The target is a VWFA domain-containing protein from unclassified Cyanobacteriota.

Target sequence: MSETLLENRDYVVILAKSPENPQGSFLPLDRWQVASSSMVALASKCSEFDPDGITVYITDDSLKKYERVKPEQIAVLFQDFLETAPPATNKLAEALQTALDDYFARKADGQTKKNGEILIVVTDEEPQERQEVVKAIVNATHQINQDEELGIGFAQIGEHSITQGFFSSLDDDLQMAGARFDIVDTKVLETIEVNSFSQFLLDIIQD

Starting binder sequence: FLEQLERDHDQVKENYGKRVGEFRAEYMALVAEARRQGRLTPELRAAMADVVRRQEPYRLEQTIIAKNFALQEMIALNQ

Structure prediction before any mutation:
């Protein structure tokens, strides 16, 4: 087990609800609640490797940032998120760019962890600003020197064909967009077994 | 070219939403019948499972279409 590769990293979790379920749906409406224990478990696993606390971004009507979130605060913070009404717009692209800008600002100031950073994006549909997400990730790959320095995991809530298609393409085709490194991995959150969260994190930075 | 890809993608997304709405209407009719009967009979459970089963090939097809749109956007952005 190469869990030492997960140590000495900052962990950033982005929670991004869509403004409405595009399926209008009888099944996906409850998927955030169904996935809630998996969300907490994934973030808690991240906090094991980031004892200073993790950073959490929440996209509701505004982009909110919570720094140094400790393990005991995670469940309460995520419950508040689950109870908040969906936002008027999907702010995934804004959140992702903001988190990446913060990483590179810390890197320029010599304040990153030795092994870099992992971003986890938990979301239920593709962003409206698909091109902005692609550009943000591609540009980020040109600002790092090693593949393992920065990883982005998309943990998709529920099944939605357009969403899975976009995120699958980010996972598979990022270098077709001009990326220097393939730093994206995607999974449907509900399919990650409880004892496999470390492996999901390793997959993000290794492939 | 990117504007045309966006319009085509929007049309695919609209068509998918309409088709999902049809499956949802079928499923909700079965839920209403179960409520009227006061229980979820094996026949109603099987019918509900059949709706979900019939949606899956359509969902998989749309996933492939959406992935191709994303790939084409990525290629266009890398000019």
């Amino acid at each position: 087990m190469s869990e030492t590769l997960l140590e000495n990293r900052d962990y950033v979790v982005i929670l991004a609800k869509s403004p409405e379920n595009p399926q209008g749906s009888f099944l996906p409406l409850d998927r955030w609640q169904v996935a809630s224990s998996s969300m907490v478990a994934l973030a808690s696993k991240c906090s094991e490797f980031d004892p200073d606390g993790i950073t959490v971004y929440i996209t509701d009507d505004s982009l909110k940032k919570y720094e140094r979130v400790k393990p005991e605060q995670i469940a309460v913070l995520f419950q508040d998120f689950l109870e908040t009404a969906p936002p008027a717009t999907n702010k995934l692209a804004e959140a992702l760019q903001t988190a990446l800008d913060d990483y590179f600002a810390r890197k320029a100031d010599g304040q990153t962890k030795k092994n870099g950073e992992i971003l986890i994006v938990v979301t239920d549909e593709e962003p409206q600003e698909r091109q902005e997400v692609v550009k943000a990730i591609v540009n980020a790959t040109h600002q790092i020197n090693q593949d393992e320095e920065l990883g982005i995991g998309f943990a998709q809530i529920g099944e939605h064909s357009i969403t899975q298609g976009f995120f699958s393409s980010l996972d598979d085709d990022l270098q077709m967009a001009g990326a220097r490194f393939d730093i994206v991995d995607t999974k449907v959150l509900e399919t990650i077994e409880v004892n496999s969260f470390s492996q999901f994190l390793l997959d993000i930075i290794q492939d | 070219f990117l504007e045309q890809l966006e319009r085509d993608h929007d049309q695919v997304k609209e068509n998918y939403g309409k088709r999902v709405g049809e499956f949802r209407a079928e499923y909700m009719a079965l839920v209403a019948e179960a409520r009227r009967q006061g229980r979820l009979t094996p026949e109603l459970r099987a019918a509900m499972a059949d709706v979900v089963r019939r949606q899956e090939p359509y969902r998989l097809e749309q996933t492939i279409i959406a992935k191709n749109f994303a790939l084409q956007e990525m290629i266009a952005l890398n000019q």

Every structure and every effect on binding described here is predicted by computation rather than measured.

What happens on swapping the binder's lysine 67 to histidine? In the second helix, this lysine forms a salt bridge with the target's Asp172 and a hydrogen bond with its Ser168.

Prediction: The candidate ranks about level with the starting design, which remains the current lead. Histidine keeps the Ser168 bond and adds one to the target's Asp173, perhaps offsetting the lost salt bridge.

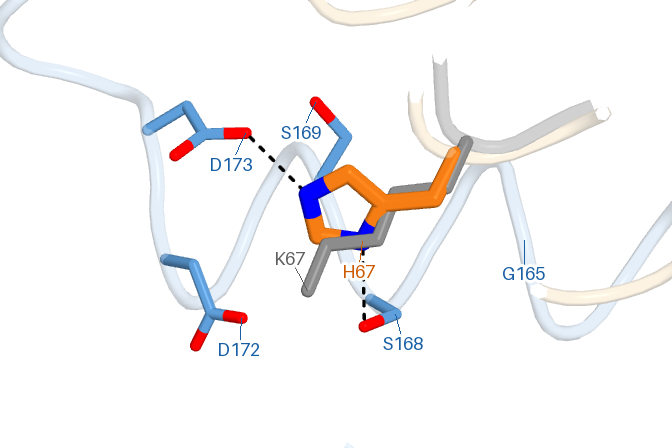
Lysine 67 to histidine near target Ser168, Asp172 and Asp173, with the old side chain gray, the new one orange and target residues blue. Here and below, any dashes link polar atoms that lie close in one sampled model; only those that persist from model to model count as bonds in the text.

What about leucine 2 to methionine, valine 20 to alanine and phenylalanine 23 to leucine, all in the binder's first helix? The old residues respectively graze the target's Gln131, rest on its Gln23 and brush its Phe26.

Prediction: This candidate ranks worse. Met2 and Leu23 settle against their target neighbors, but Ala20 leaves Gln23 and scarcely reaches Phe26. Smaller side chains may cover this target loop less well, though no swap is isolated.

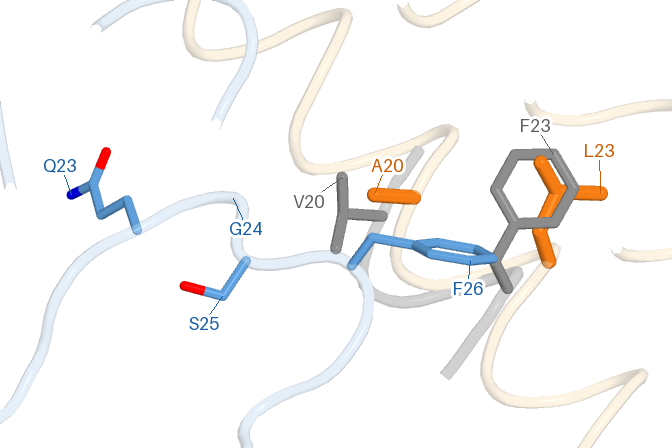
Valine 20 to alanine and phenylalanine 23 to leucine beside target Gln23 and Phe26.

How does glutamate 73 to lysine fare? This second-helix glutamate forms a salt bridge with the target's Arg130.

Prediction: It ranks far worse, and no reliable bound arrangement emerges. Reversing the charge probably turns attraction to Arg130 into repulsion.

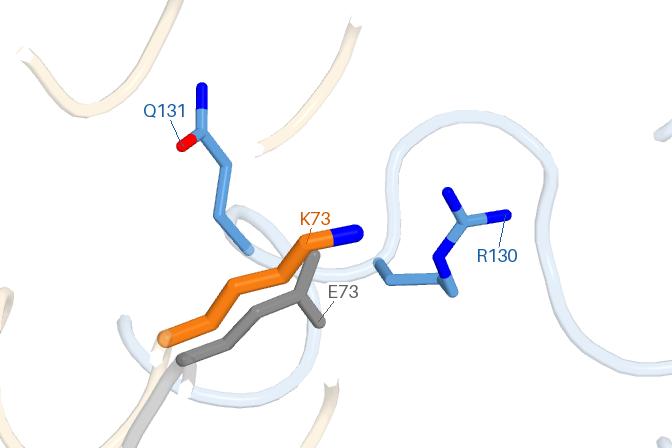
Glutamate 73 to lysine near target Arg130 and Gln131.

What follows from tyrosine 16 to asparagine, arginine 24 to lysine and threonine 63 to leucine? Tyr16 lies against the target's His160 and Ser161, Arg24 against its Phe26, and Thr63 hydrogen-bonds to its Ser161 backbone.

Prediction: The ranking hardly moves. Asn16 makes no lasting contact and Lys24 only a faint one, while Leu63 lies along the target's Ser161, Gln164 and Gly165. Losses and gains may cancel.

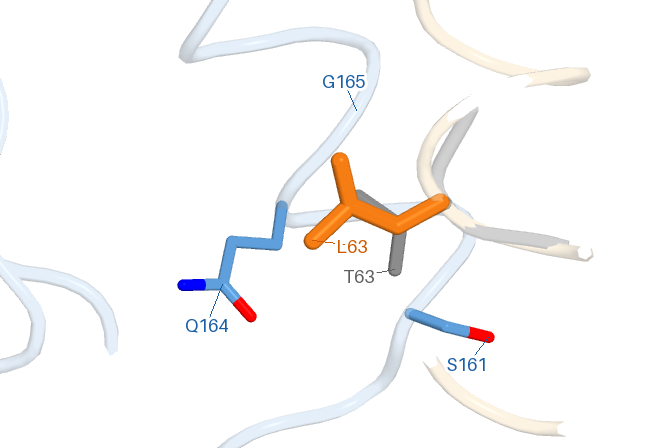
Threonine 63 to leucine beside target Ser161, Gln164 and Gly165.

And arginine 24 to glutamate alone? In the first helix, the arginine leans on the target's Phe26.

Prediction: The candidate ranks about the same. Glutamate only skims the ring, and the binder's Tyr27 loses touch with it, so neither contact seems essential at this stage.

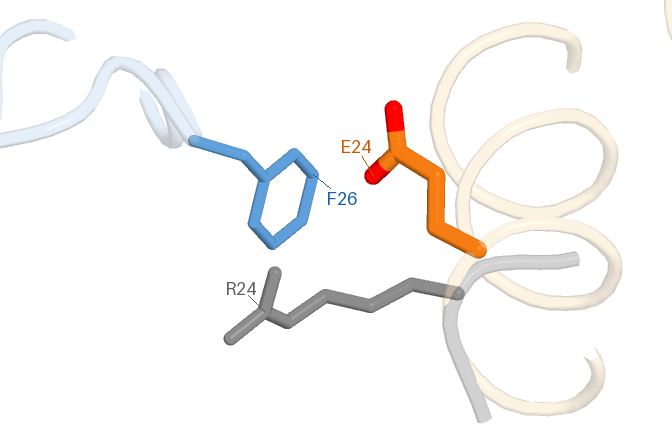
Arginine 24 to glutamate near target Phe26, with the old binder overlaid on the new pose.

What does glutamine 55 to tyrosine do? This second-helix glutamine just reaches the target's Phe26.

Prediction: It ranks far better and becomes the current lead. Tyrosine packs against Phe26 and hydrogen-bonds to the target's Glu159, while the binder's Tyr16, Arg59 and Thr63 gain bonds to target Ser161. A broad aromatic side chain likely helps by covering the greasy ring and bridging two target loops.

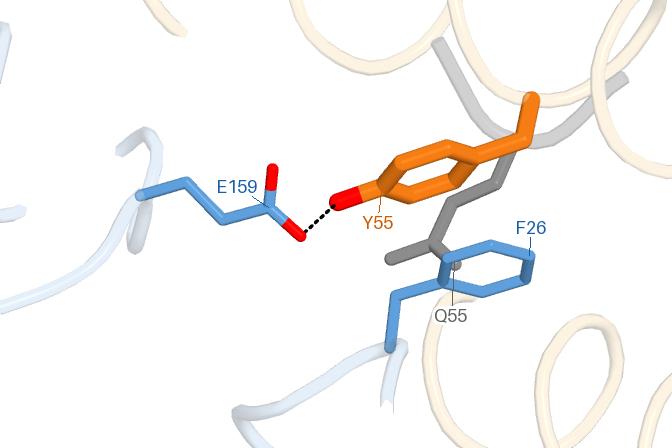
Glutamine 55 to tyrosine with target Phe26 and Glu159.

What about glutamate 6 to aspartate, glutamine 62 to asparagine and threonine 63 to isoleucine? Glu6 grazes the target's Arg130 and Gln131, Gln62 grazes its Ser161 and Ile162, and Thr63 bonds to Ser161 and touches Gln164.

Prediction: The trio ranks better, and all three swaps enter the current lead. Asp6 forms a salt bridge with Arg130, Asn62 stays peripheral, and Ile63 packs against Ser161 and Gln164. Either charge pairing or nonpolar packing could be responsible.

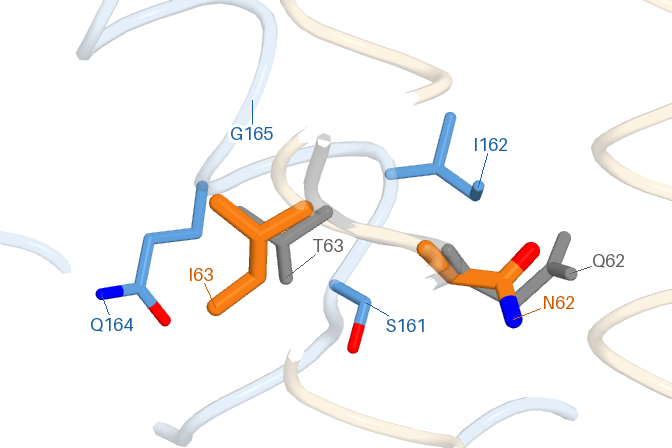
Threonine 63 to isoleucine and glutamine 62 to asparagine beside target Ser161, Ile162 and Gln164.

How does histidine 9 to arginine compare? From the first helix, the histidine hydrogen-bonds to the target's Glu126 and Arg130.

Prediction: It ranks level with the current lead. Arginine forms a salt bridge with Glu126 but brings positive charge close to Arg130, so attraction and repulsion may balance.

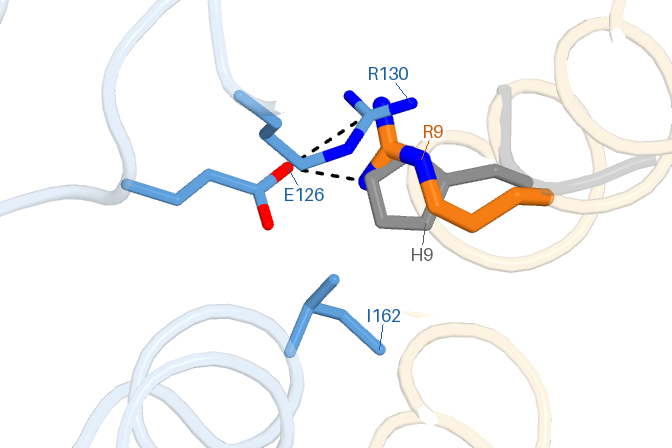
Histidine 9 to arginine near target Glu126 and Arg130.

What comes of tyrosine 16 to tryptophan, isoleucine 63 to methionine and leucine 77 to phenylalanine? Tyr16 bonds to the target's Ser161 and touches its His160 and Ile162. Ile63 rests on target Ser161 and Gln164, and Leu77 on Gln131 and Val134.

Prediction: Together they rank far worse. Trp16 loses the Ser161 bonds and the His160 contact, Met63 keeps the same neighbors, and Phe77 shifts toward the target's Lys135 and Val138. Lost hydrogen bonds or awkward bulk could explain the drop.

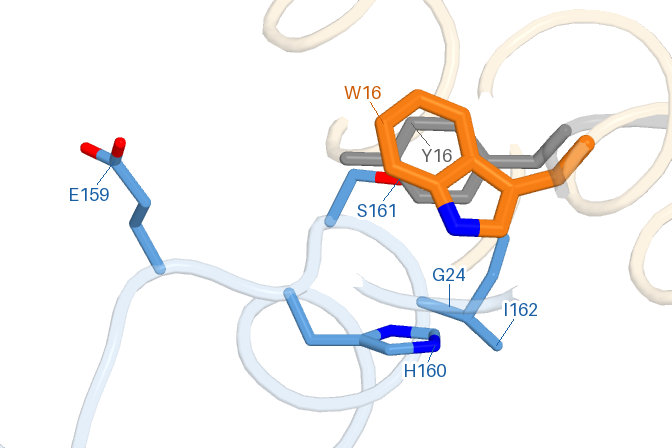
Tyrosine 16 to tryptophan near target His160, Ser161 and Ile162.

Suppose the swaps are lysine 13 to methionine, tyrosine 27 to phenylalanine and arginine 59 to methionine? Lys13 and Arg59 form salt bridges with the target's Glu126 and Glu159 respectively, and Tyr27 touches its Phe26 and Leu27.

Prediction: The candidate ranks far worse. Both bridges vanish, Phe27 retains only Phe26, and the binder's Tyr16 loses its bonds to target Ser161. The methionines still pack, but leaving the glutamates without these charged partners is a plausible cost.

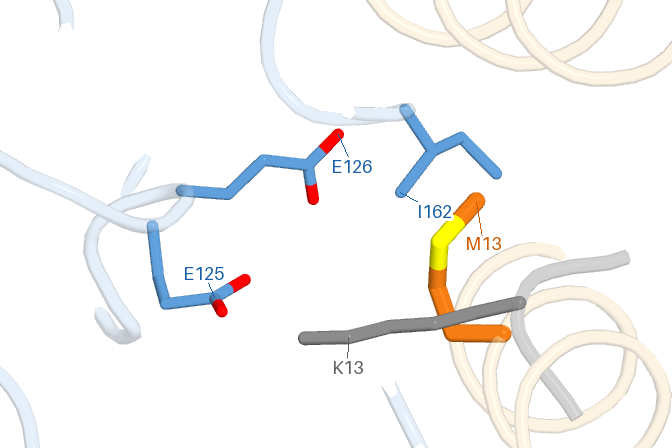
Lysine 13 to methionine near target Glu125, Glu126 and Ile162.

What about leucine 2 to arginine, alanine 70 to histidine and asparagine 78 to glutamine? Leu2 touches the target's Gln131, Ala70 sits against its Phe166, and Asn78 bonds to its Met176 backbone.

Prediction: This combination ranks worse. Arg2 still touches Gln131, His70 bonds to target Glu126, and Gln78 bonds to the target's Gly178 backbone instead. The binder's Ala66, Lys67 and Glu73 lose contacts, suggesting that added bulk may unsettle the second helix.

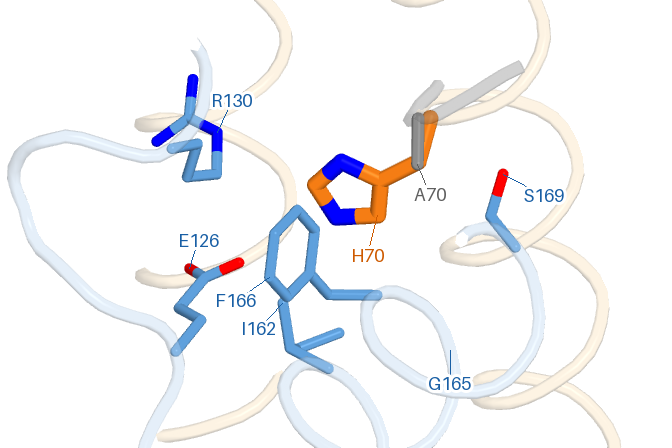
Alanine 70 to histidine near target Glu126, Arg130 and Phe166.

What does aspartate 6 to serine change? This first-helix aspartate pairs with the target's Arg130.

Prediction: The ranking is essentially unchanged. Serine hydrogen-bonds to Arg130, so a negative charge seems optional here.

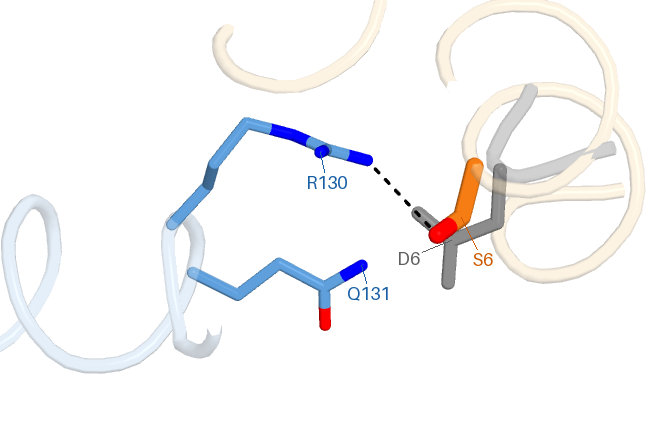
Aspartate 6 to serine beside target Arg130 and Gln131.

How do lysine 13 to arginine, glutamate 73 to valine and asparagine 78 to aspartate fare? Lys13 pairs with the target's Glu126, Glu73 with its Arg130, and Asn78 bonds to its Met176 backbone.

Prediction: They rank far worse. Arg13 forms salt bridges with target Glu125 and Glu126, but Val73 loses Arg130 and Asp78 loses the backbone bond. Given the earlier lysine result at position 73, removing that glutamate is a likely contributor.

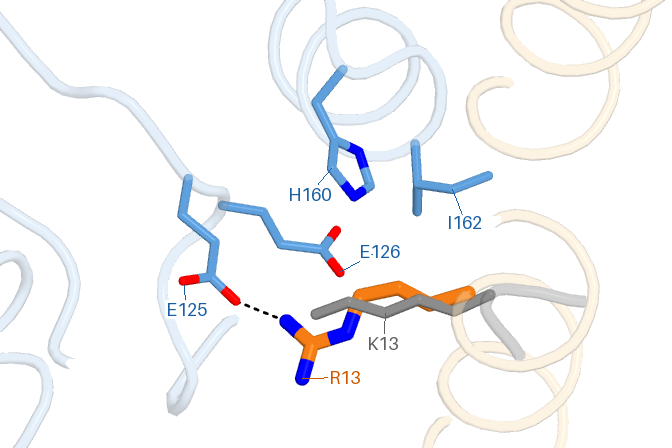
Lysine 13 to arginine near target Glu125, Glu126, His160 and Ile162.

What if aspartate 6 to glutamate restores the binder's original residue? The aspartate holds a salt bridge to the target's Arg130.

Prediction: The candidate ranks about the same, although glutamate only grazes Arg130 and Gln131. The earlier three-swap gain therefore probably owes more to binder position 62 or 63.

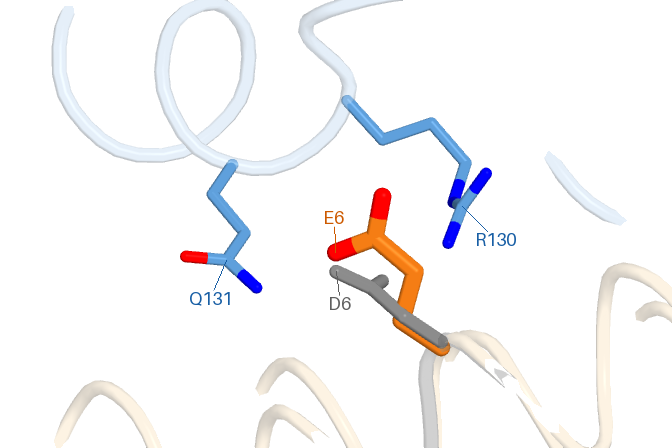
Aspartate 6 to glutamate beside target Arg130 and Gln131.

What about phenylalanine 23 to tyrosine? In the current lead, this first-helix ring packs against the target's Phe26.

Prediction: It ranks on a par with the current lead. Tyrosine preserves the ring contact, and its hydroxyl apparently adds little.

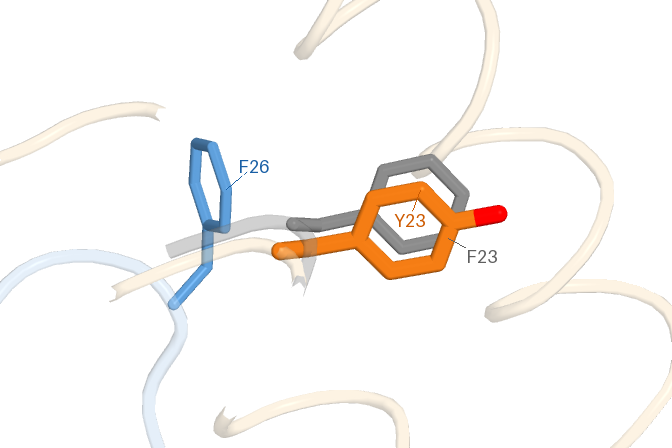
Phenylalanine 23 to tyrosine against target Phe26.

And phenylalanine 23 to arginine, at that same contact with the target's Phe26?

Prediction: This one ranks far worse. Arginine still touches Phe26, though the binder's Val20 loses target Gly24. The contacts alone hardly explain the drop, but a flexible, charged side chain may suit this nonpolar patch poorly.

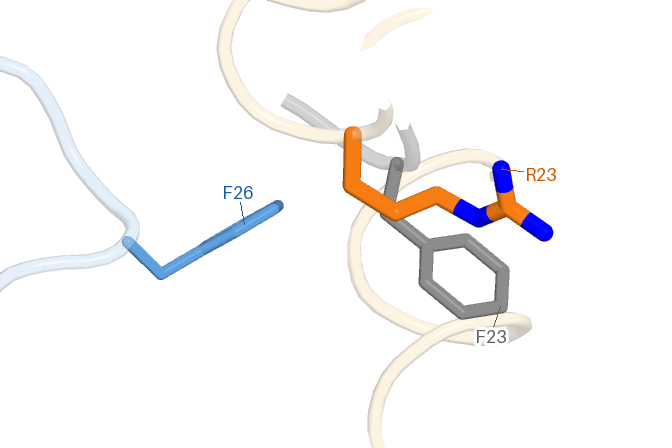
Phenylalanine 23 to arginine against target Phe26.

What follows from tyrosine 16 to threonine, glutamate 73 to tryptophan and asparagine 78 to leucine? Tyr16 bonds to the target's Ser161, Glu73 to its Arg130 and Gln131, and Asn78 to its Met176 backbone.

Prediction: The set ranks far worse. Thr16 touches only target Ile162, Trp73 covers Arg130, Gln131 and Val134, and Leu78 touches Ala177. All those polar links disappear, and packing apparently cannot replace them, though the blame cannot be divided.

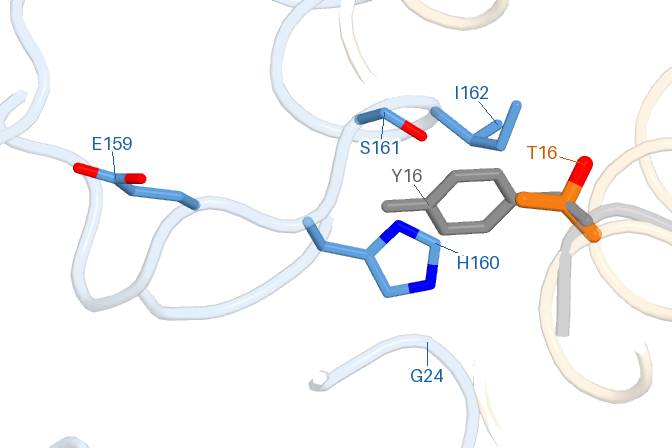
Tyrosine 16 to threonine near target His160, Ser161 and Ile162.

How does valine 52 to glutamine compare? This second-helix valine rests on the target's Phe26.

Prediction: Its rank is much the same. Glutamine keeps the contact, suggesting that this position tolerates a neutral polar side chain.

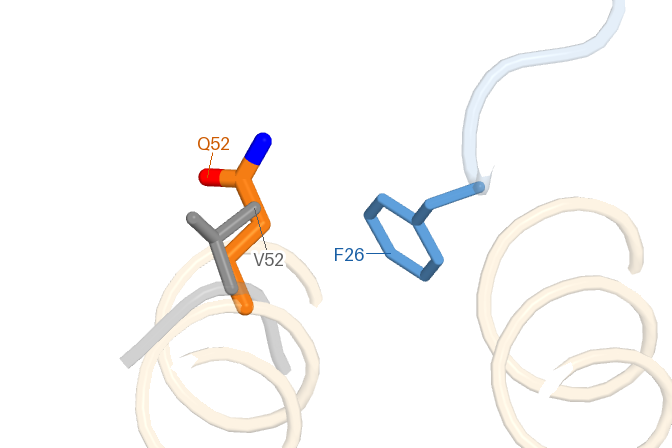
Valine 52 to glutamine beside target Phe26.

The best design overall ranks far better than the start. It carries glutamate 6 to aspartate, glutamine 55 to tyrosine, glutamine 62 to asparagine and threonine 63 to isoleucine.

Final binder sequence: FLEQLDRDHDQVKENYGKRVGEFRAEYMALVAEARRQGRLTPELRAAMADVVRRYEPYRLENIIIAKNFALQEMIALNQ

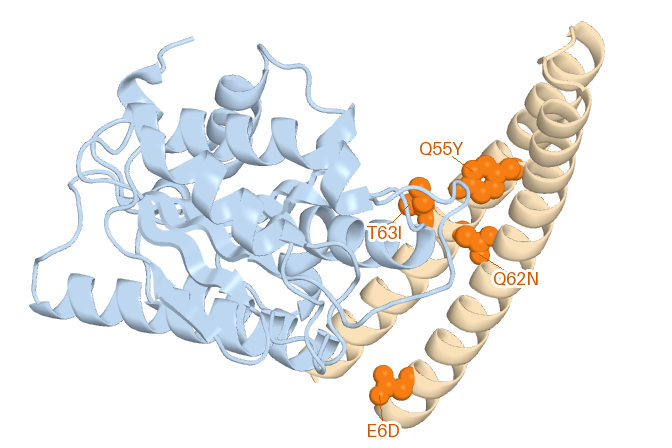
The final complex, with the target pale blue, the binder pale orange and the side chains that differ from the start as orange spheres.

So what does this target want from a binder? The predictions favor aromatic side chains at binder positions 23 and 55 around the target's Phe26, and an acid at 73 facing its Arg130. Tyr55 is the clearest gain, though its bond to target Glu159 is absent from the final model.

Grouped swaps more tentatively favor positive charges at binder positions 13 and 59 for the target's Glu126 and Glu159, Ile63 beside its Gln164, a small residue at 70 against its Phe166, and Asn78 for its Met176 backbone. Tyr16 bonding to target Ser161 also looks worth keeping, although an early candidate did without it. The binder's Leu71, Met74 and Ile75 supply nonpolar packing but were never varied.

Binder positions 6, 9, 24, 52 and 67 tolerate the alternatives tried. The predictions argue against a positive charge at 23 or 73, and against trading several polar links for packing alone.